# Side-chain swaps in a minibinder against a SUKH-1 protein

The target is an SMI1 / KNR4 family (SUKH-1) protein from Bacteroidota, or possibly one domain of it.

Target sequence: MVSIEFWGENYYGHPPLSEDIVSKAEEILKVKLPASYITLLKLQNGGYTKGFQFPIEQGIIDMDEIPLEQLYGIVLDPSIKSSQNILDSNYLIEEWGLPPDQVLISGNGHWWITLDYRSGKDPKVSFLDMDLNVELVLSETFSDFIERLVPDSSFAGQDFT

Starting binder sequence: DIYEIIEEVTKIKMKVFKTLKKLRKMYENGIDPEITGKAIEIVSEIFEFLKKLLRFLHRKANQ

Predicted complex (target, then binder):
Amino acid sequence: MVSIEFWGENYYGHPPLSEDIVSKAEEILKVKLPASYITLLKLQNGGYTKGFQFPIEQGIIDMDEIPLEQLYGIVLDPSIKSSQNILDSNYLIEEWGLPPDQVLISGNGHWWITLDYRSGKDPKVSFLDMDLNVELVLSETFSDFIERLVPDSSFAGQDFT
Amino acid sequence: DIYEIIEEVTKIKMKVFKTLKKLRKMYENGIDPEITGKAIEIVSEIFEFLKKLLRFLHRKANQ
């Protein structure tokens, strides 16, 4: 998936990602962030996407797909008031009663997509839905998660190539 | 601007979700179960509509 096709608007005006920002974020969160996530943020440090769905097997939960309308970036500057910042993860975990060892990379206030560090230093990608009380591992890596995304344009009656 | 509308509807949806959780807790604790049960039904329908509205707004933002 190429940068032009993935990223929509950087609505909150996040500054470009730097190695210093990554290093400080990893220190604050006490994790190693996936290289594939960092590569994607180097193209744009979070924001809205072009609109994607992550397909899930029918019958697992009451959804056939999970939307990815935004992907959180990394913002150290406290003057930037953004809701798309992974550095809010610990606050949101406490606020919403999420399981520990998560880095929240997308969500909508009742469900979240996370980098899930509960099983080790190399995170899985998990879906956590507080309304349904559901936890579901979507993929073993962030790279696989991104590769399996399907564009929303499949709804638009199509004819796009 | 459509992103401003998306942000405001998202905030409303989050407040509705928090209210729904409080109502469910009240109902589980037996607090006025006829009224709290009805409120859960109504607020749940509002929550489901707001999810659909956000989906629609995001699709419009991608056009």

All structures and binding outcomes here are computed predictions, not measurements.

## 1. M14Q

M14Q leaves predicted affinity about the same, so the starting design remains the running best. The binder's M14, on helix 1, rests against target G109. Glutamine keeps that contact, reaches target W96 and hydrogen-bonds to the G109 backbone. A polar group must shed water to make such a bond, which may cancel the benefit.

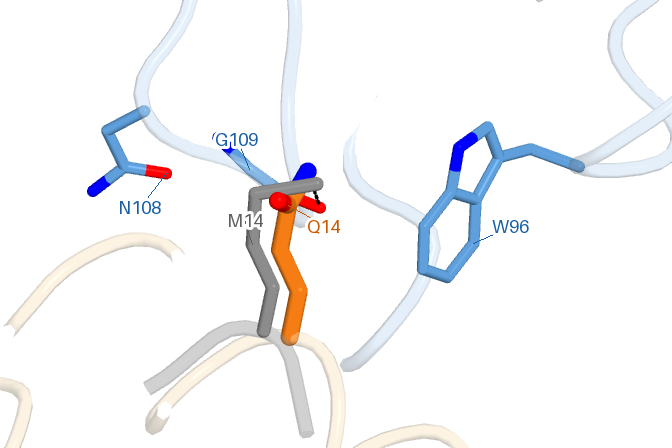
M14Q near target W96, N108 and G109, with the old side chain in gray, the new one in orange and target residues in blue. In every panel, a dashed line is a polar contact in that particular model; the text follows the consensus of the predictions, so the two can differ.

## 2. K13L

K13L ranks better and becomes the running best. The lysine, on helix 1, lies against target N108 and hydrogen-bonds to its backbone and to target H110. Leucine only grazes these residues and G109, but binder M14 now meets target W96, and binder L54 meets target N108. This added packing may outweigh the lost hydrogen bonds.

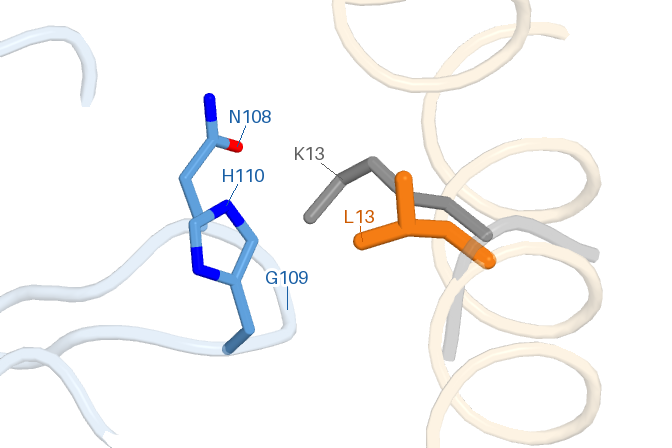
K13L beside target N108, G109 and H110.

## 3. E7D+T10M+T36V+H58F

Predicted affinity falls sharply with E7D+T10M+T36V+H58F, and the swaps are dropped. In the running best, binder E7 sits against target Y11 and Y12 and hydrogen-bonds to Y12, Y48 and S83, while binder H58 leans on target Y48 and E69. The binder's T10 hardly reaches the target, and T36 has no lasting contact.

The variant cannot be placed reliably, so its contacts are unknown. Aspartate may be too short to reach all of glutamate's partners, but no single swap can be blamed.

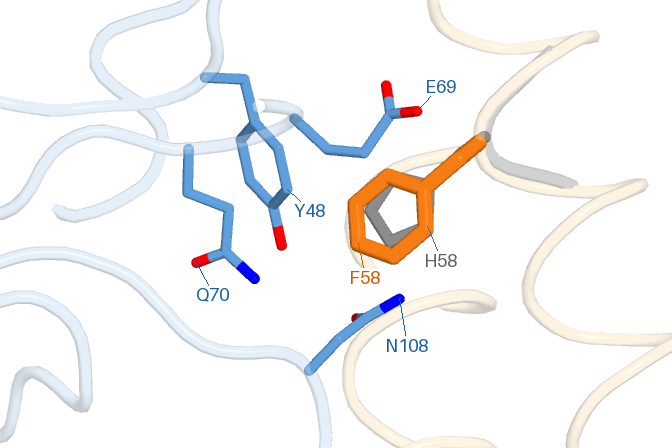
H58F, with the variant laid onto the earlier design's pose, near target Y48, E69, Q70 and N108.

## 4. Y3E+E7N+L54K+R55M

Y3E+E7N+L54K+R55M ranks far worse and is set aside. Before the swaps, binder Y3 nestles against target E9, Y11 and Y48, next to the hydrogen bonds of binder E7. On helix 2, L54 contacts target N108, and R55 brushes target Q53 and P67.

No trustworthy binding position emerges for the variant. Replacing an aromatic ring with a negative charge near target E9 is one plausible cost, and shortening binder residue 7 is another.

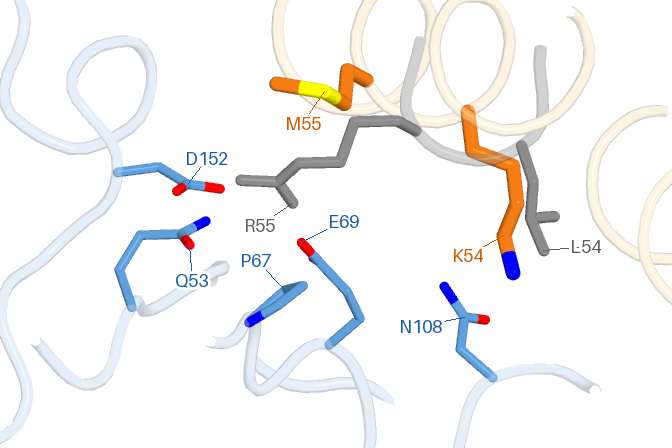
R55M and L54K superimposed on the earlier design's pose, with target Q53, P67, E69, N108 and D152.

## 5. L13K+M14Q+F47L

L13K+M14Q+F47L is predicted to be harmful, and the running best stands. Binder K13 recovers its hydrogen bonds to the target's N108 backbone and H110, and Q14 touches target W96 and G109 as methionine does. On helix 2, F47 lies against target H110 and D131, whereas the smaller leucine only skims D131. Binder I6 and E7 also lose their hold on target Y48. These losses may explain the result, though this step does not separate the swaps.

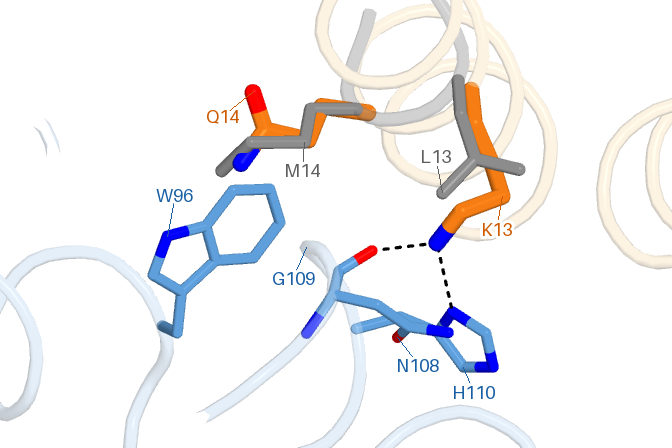
L13K and M14Q with target W96, N108, G109 and H110.

## 6. D1S+M14L+F17R+F47L

With D1S+M14L+F17R+F47L, predicted affinity falls steeply, so nothing is carried forward. The swaps at binder positions 1 and 14 preserve the contacts there. Binder F17 fits against target W96, H110, M130 and D131. Arginine loses M130 but adds a salt bridge to D131 and a hydrogen bond to the target's G109 backbone. Binder L47 again gives up target H110.

The new polar bonds may be poor compensation for removing both aromatic rings from this patch.

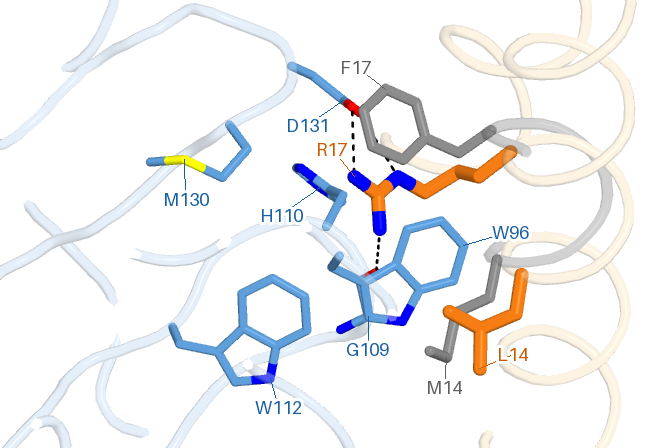
F17R and M14L among target W96, G109, H110, W112, M130 and D131.

## 7. D1S+L13K+I35K

Predicted affinity rises with D1S+L13K+I35K, and all three swaps enter the running best. Binder K13 again hydrogen-bonds to the target's N108 backbone and H110, and binder K21 gains contact with target W96. The binder's S1, like the aspartate before it, only brushes target Y11, and position 35 has no steady partner either way.

Step 2 favors leucine at position 13, so the restored bonds are not an obvious cause. This design differs from the start only by D1S+I35K, which suggests that the pair helps in a way its direct contacts do not explain.

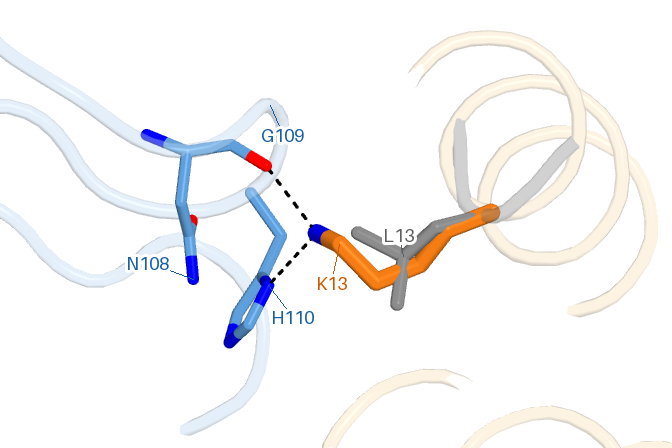
L13K next to target N108, G109 and H110.

## 8. Y3W+I6V+F17L+K51F

Y3W+I6V+F17L+K51F is predicted to be very harmful and is not kept. Binder W3 retains the tyrosine's partners, and V6 sits against target Y48. Leucine at 17 gains target G109 but loses M130 and D131. Binder K51 contacts target H110 and forms a salt bridge with D131, whereas phenylalanine turns to target P67 and W111.

The whole binder shifts, and its K13 loses the hydrogen bond to target H110. A looser fit around H110 and D131 is a reasonable explanation.

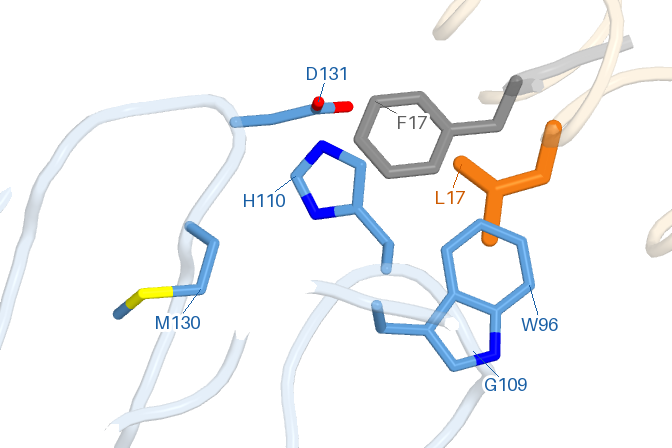
F17L with target W96, G109, H110, M130 and D131.

## 9. E7Q+K21G+F47L+K51I

E7Q+K21G+F47L+K51I ranks far worse, leaving the running best unchanged. The variant's placement is uncertain, so only the old contacts offer clues. Glutamine removes the charge from binder E7, which accepts hydrogen bonds from target Y12, Y48 and S83. Isoleucine cannot reproduce K51's salt bridge to target D131, and F47L takes a ring from the same patch. Glycine removes the side chain that meets target W96 and may also loosen helix 1.

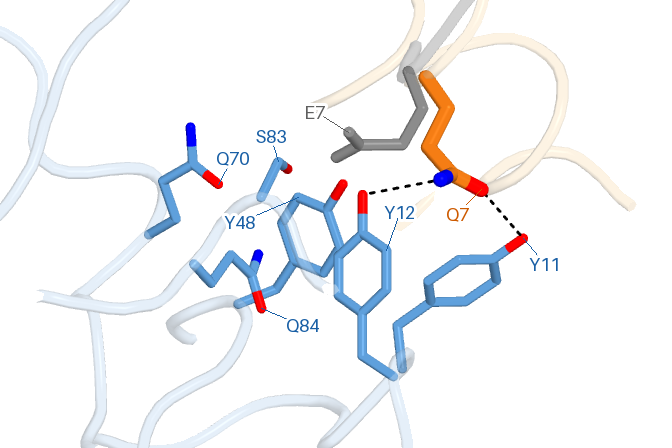
E7Q near target Y11, Y12, Y48, Q70, S83 and Q84.

## 10. E7W+K13R+M14L+R55K

A large fall in predicted affinity follows E7W+K13R+M14L+R55K, and the set is discarded. There is no dependable model of this complex. Three swaps are chemically conservative, although arginine may not match the bonds that binder K13 makes to target N108 and H110. E7W is the most drastic, putting a bulky ring where a carboxylate bonds to the target's tyrosines and serine, but its effect is not isolated.

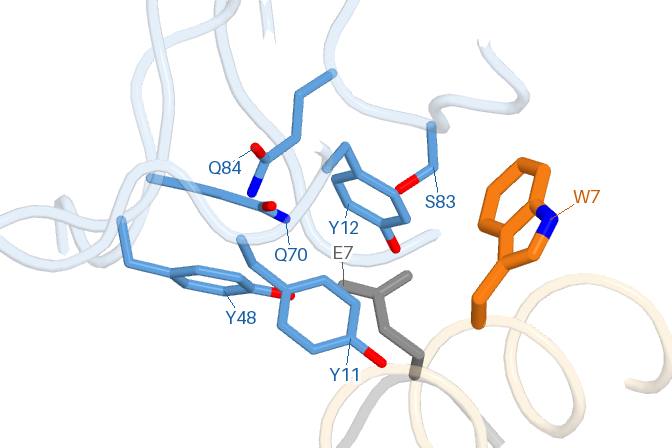
E7W among target Y11, Y12, Y48, Q70, S83 and Q84.

## 11. M14Q+T19I+F47L+F56Y

M14Q+T19I+F47L+F56Y is predicted to be helpful and gives the new running best. Binder Q14 keeps target W96 but loses G109, and L47 only skims target D131. Binder positions 19 and 56 have no steady contact before or after. Elsewhere, binder K13 adds a hydrogen bond to target N108 and settles against H110, while binder E7 trades its bonds to target Y48 and S83 for one to Y11.

The binder's K13, Q14 and L47 also occur together in step 5, which ranks worse. Their setting therefore seems to matter, perhaps because residues away from the interface affect how the helices sit.

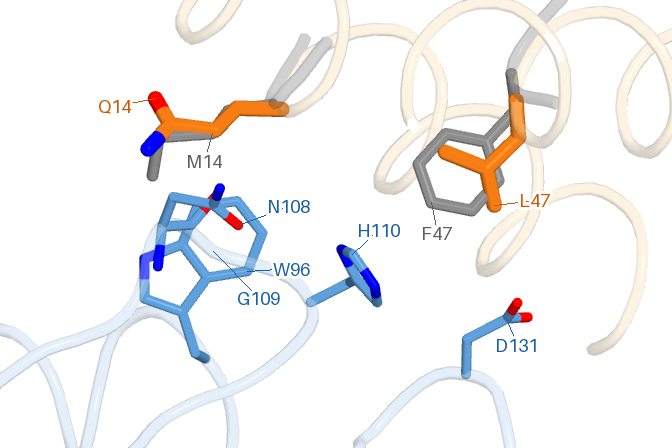
M14Q and F47L with target W96, N108, G109, H110 and D131.

## 12. E48Y+K51F+L54E+H58F

E48Y+K51F+L54E+H58F ranks much worse and is dropped. E48Y removes a negative charge near target D131, which might be expected to help, and binder F58 extends its contacts to target K50 and G51. Binder E54, like leucine, only grazes target N108.

However, F51 again leaves target H110 and the D131 salt bridge for P67 and W111, and binder K13 loses its bonds to the target's N108 backbone and H110. These losses may outweigh the gains.

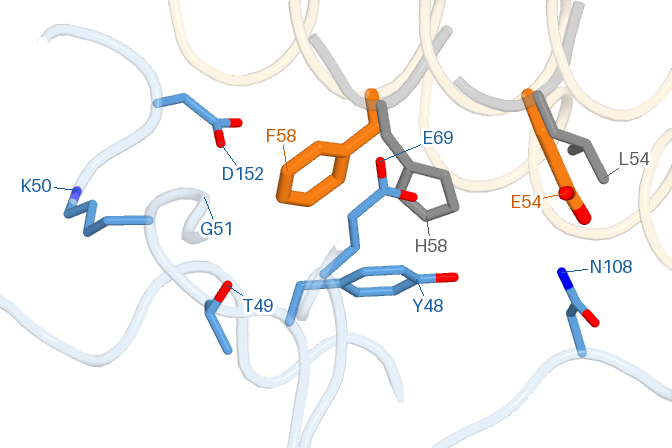
H58F and L54E near target Y48, T49, K50, G51, E69, N108 and D152.

## 13. P33V

P33V is predicted to be harmless but brings no clear gain, so proline stays. Neither residue makes lasting contact with the target from this position on binder helix 2, which fits the unchanged ranking.

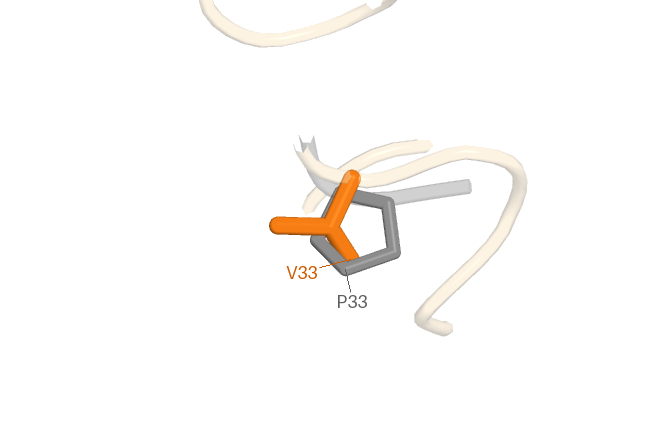
P33V, with no target residue close enough to be drawn.

## 14. E4D+E7D+F17H+E48Q

Predicted affinity falls a long way with E4D+E7D+F17H+E48Q, and the running best holds. Binder D4 gains a hydrogen bond to target Y11. The shorter D7 loses its own bond to Y11 and its packing against target Y12, though it still hydrogen-bonds to Y12. Binder H17 keeps phenylalanine's partners and bonds to the target's D131 backbone, while Q48 removes the like charge near D131.

The contacts do not readily explain so large a fall. Weaker packing at binder position 7 and the cost of burying a more polar ring at 17 are possibilities.

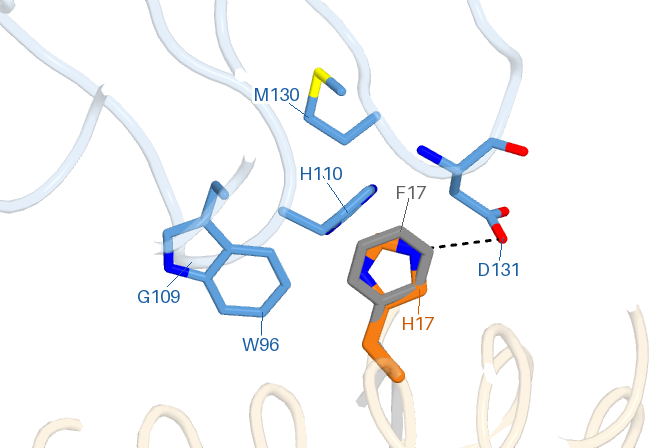
F17H beside target W96, G109, H110, M130 and D131.

## 15. K21M

K21M ranks worse, so lysine is retained. Binder K21 only brushes target W96 in the running best, and methionine lies more fully against it, while binder E7 loses its hydrogen bond to target Y11. The added packing does not improve the prediction. Lysine's positive charge may suit this area, where W96 adjoins the target's acidic E95.

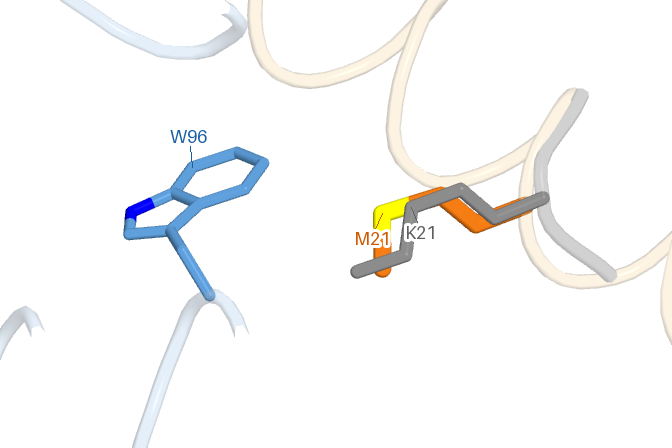
K21M next to target W96.

## 16. K13L+F17Y+K18R+H58Y

K13L+F17Y+K18R+H58Y is predicted to be strongly harmful and is not adopted. The variant has no reliable docked position. Leucine cannot make binder K13's hydrogen bonds to target N108 and H110, yet that swap alone helps in step 2. The hydroxyl of binder Y17 may fit poorly among target W96, H110 and M130. Arginine may alter K18's salt bridge to target E95, and binder Y58 may crowd target Y48 and E69. The cause remains unresolved.

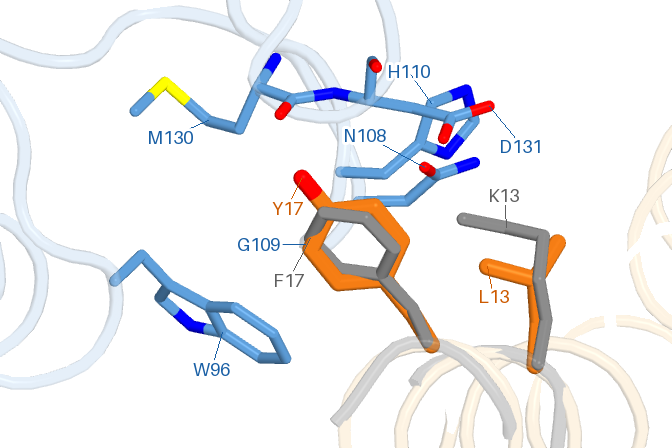
F17Y and K13L overlaid on the earlier design's pose, with target W96, N108, G109, H110, M130 and D131.

## What the target wants from a binder

The best design overall comes from step 11. It carries D1S+M14Q+T19I+I35K+F47L+F56Y, ranks far better than the start and has a confidently predicted interface.

Final binder sequence: SIYEIIEEVTKIKQKVFKILKKLRKMYENGIDPEKTGKAIEIVSEILEFLKKLLRYLHRKANQ

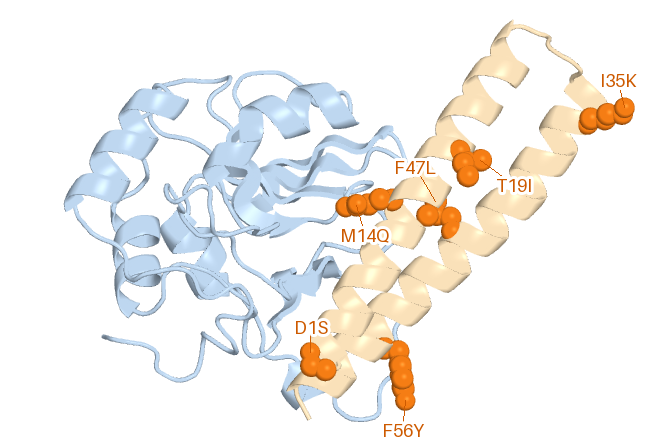
The whole final complex, with the target in pale blue, the binder in pale orange and side chains that differ from the start as orange spheres.

At the target's tyrosine patch of Y11, Y12 and Y48, the predictions favor an aromatic Y3 and a glutamate at binder position 7, with the reach to pack and accept hydrogen bonds. Against target W96, H110, M130 and D131, they favor the nonpolar ring of binder F17. Near the end of helix 2, they retain H58 against target Y48 and E69, and N62 bonded to the backbone of target K50.

Positive binder side chains surround F17 in the favored design. K18 pairs with target E95, R24 and K51 pair with target D131, and lysine outranks methionine at 21. Binder position 13 accepts a hydrogen-bonding lysine or a leucine, depending on context, and position 14 takes methionine or glutamine.

The predictions argue against replacing binder Y3, E7, F17, K51 or H58. Every variant that does so ranks far worse, although each carries several swaps, so individual costs are uncertain. They also caution against choosing a swap just because it adds a contact, since neither the extra hydrogen bond of M14Q nor the extra packing of K21M raises predicted affinity on its own.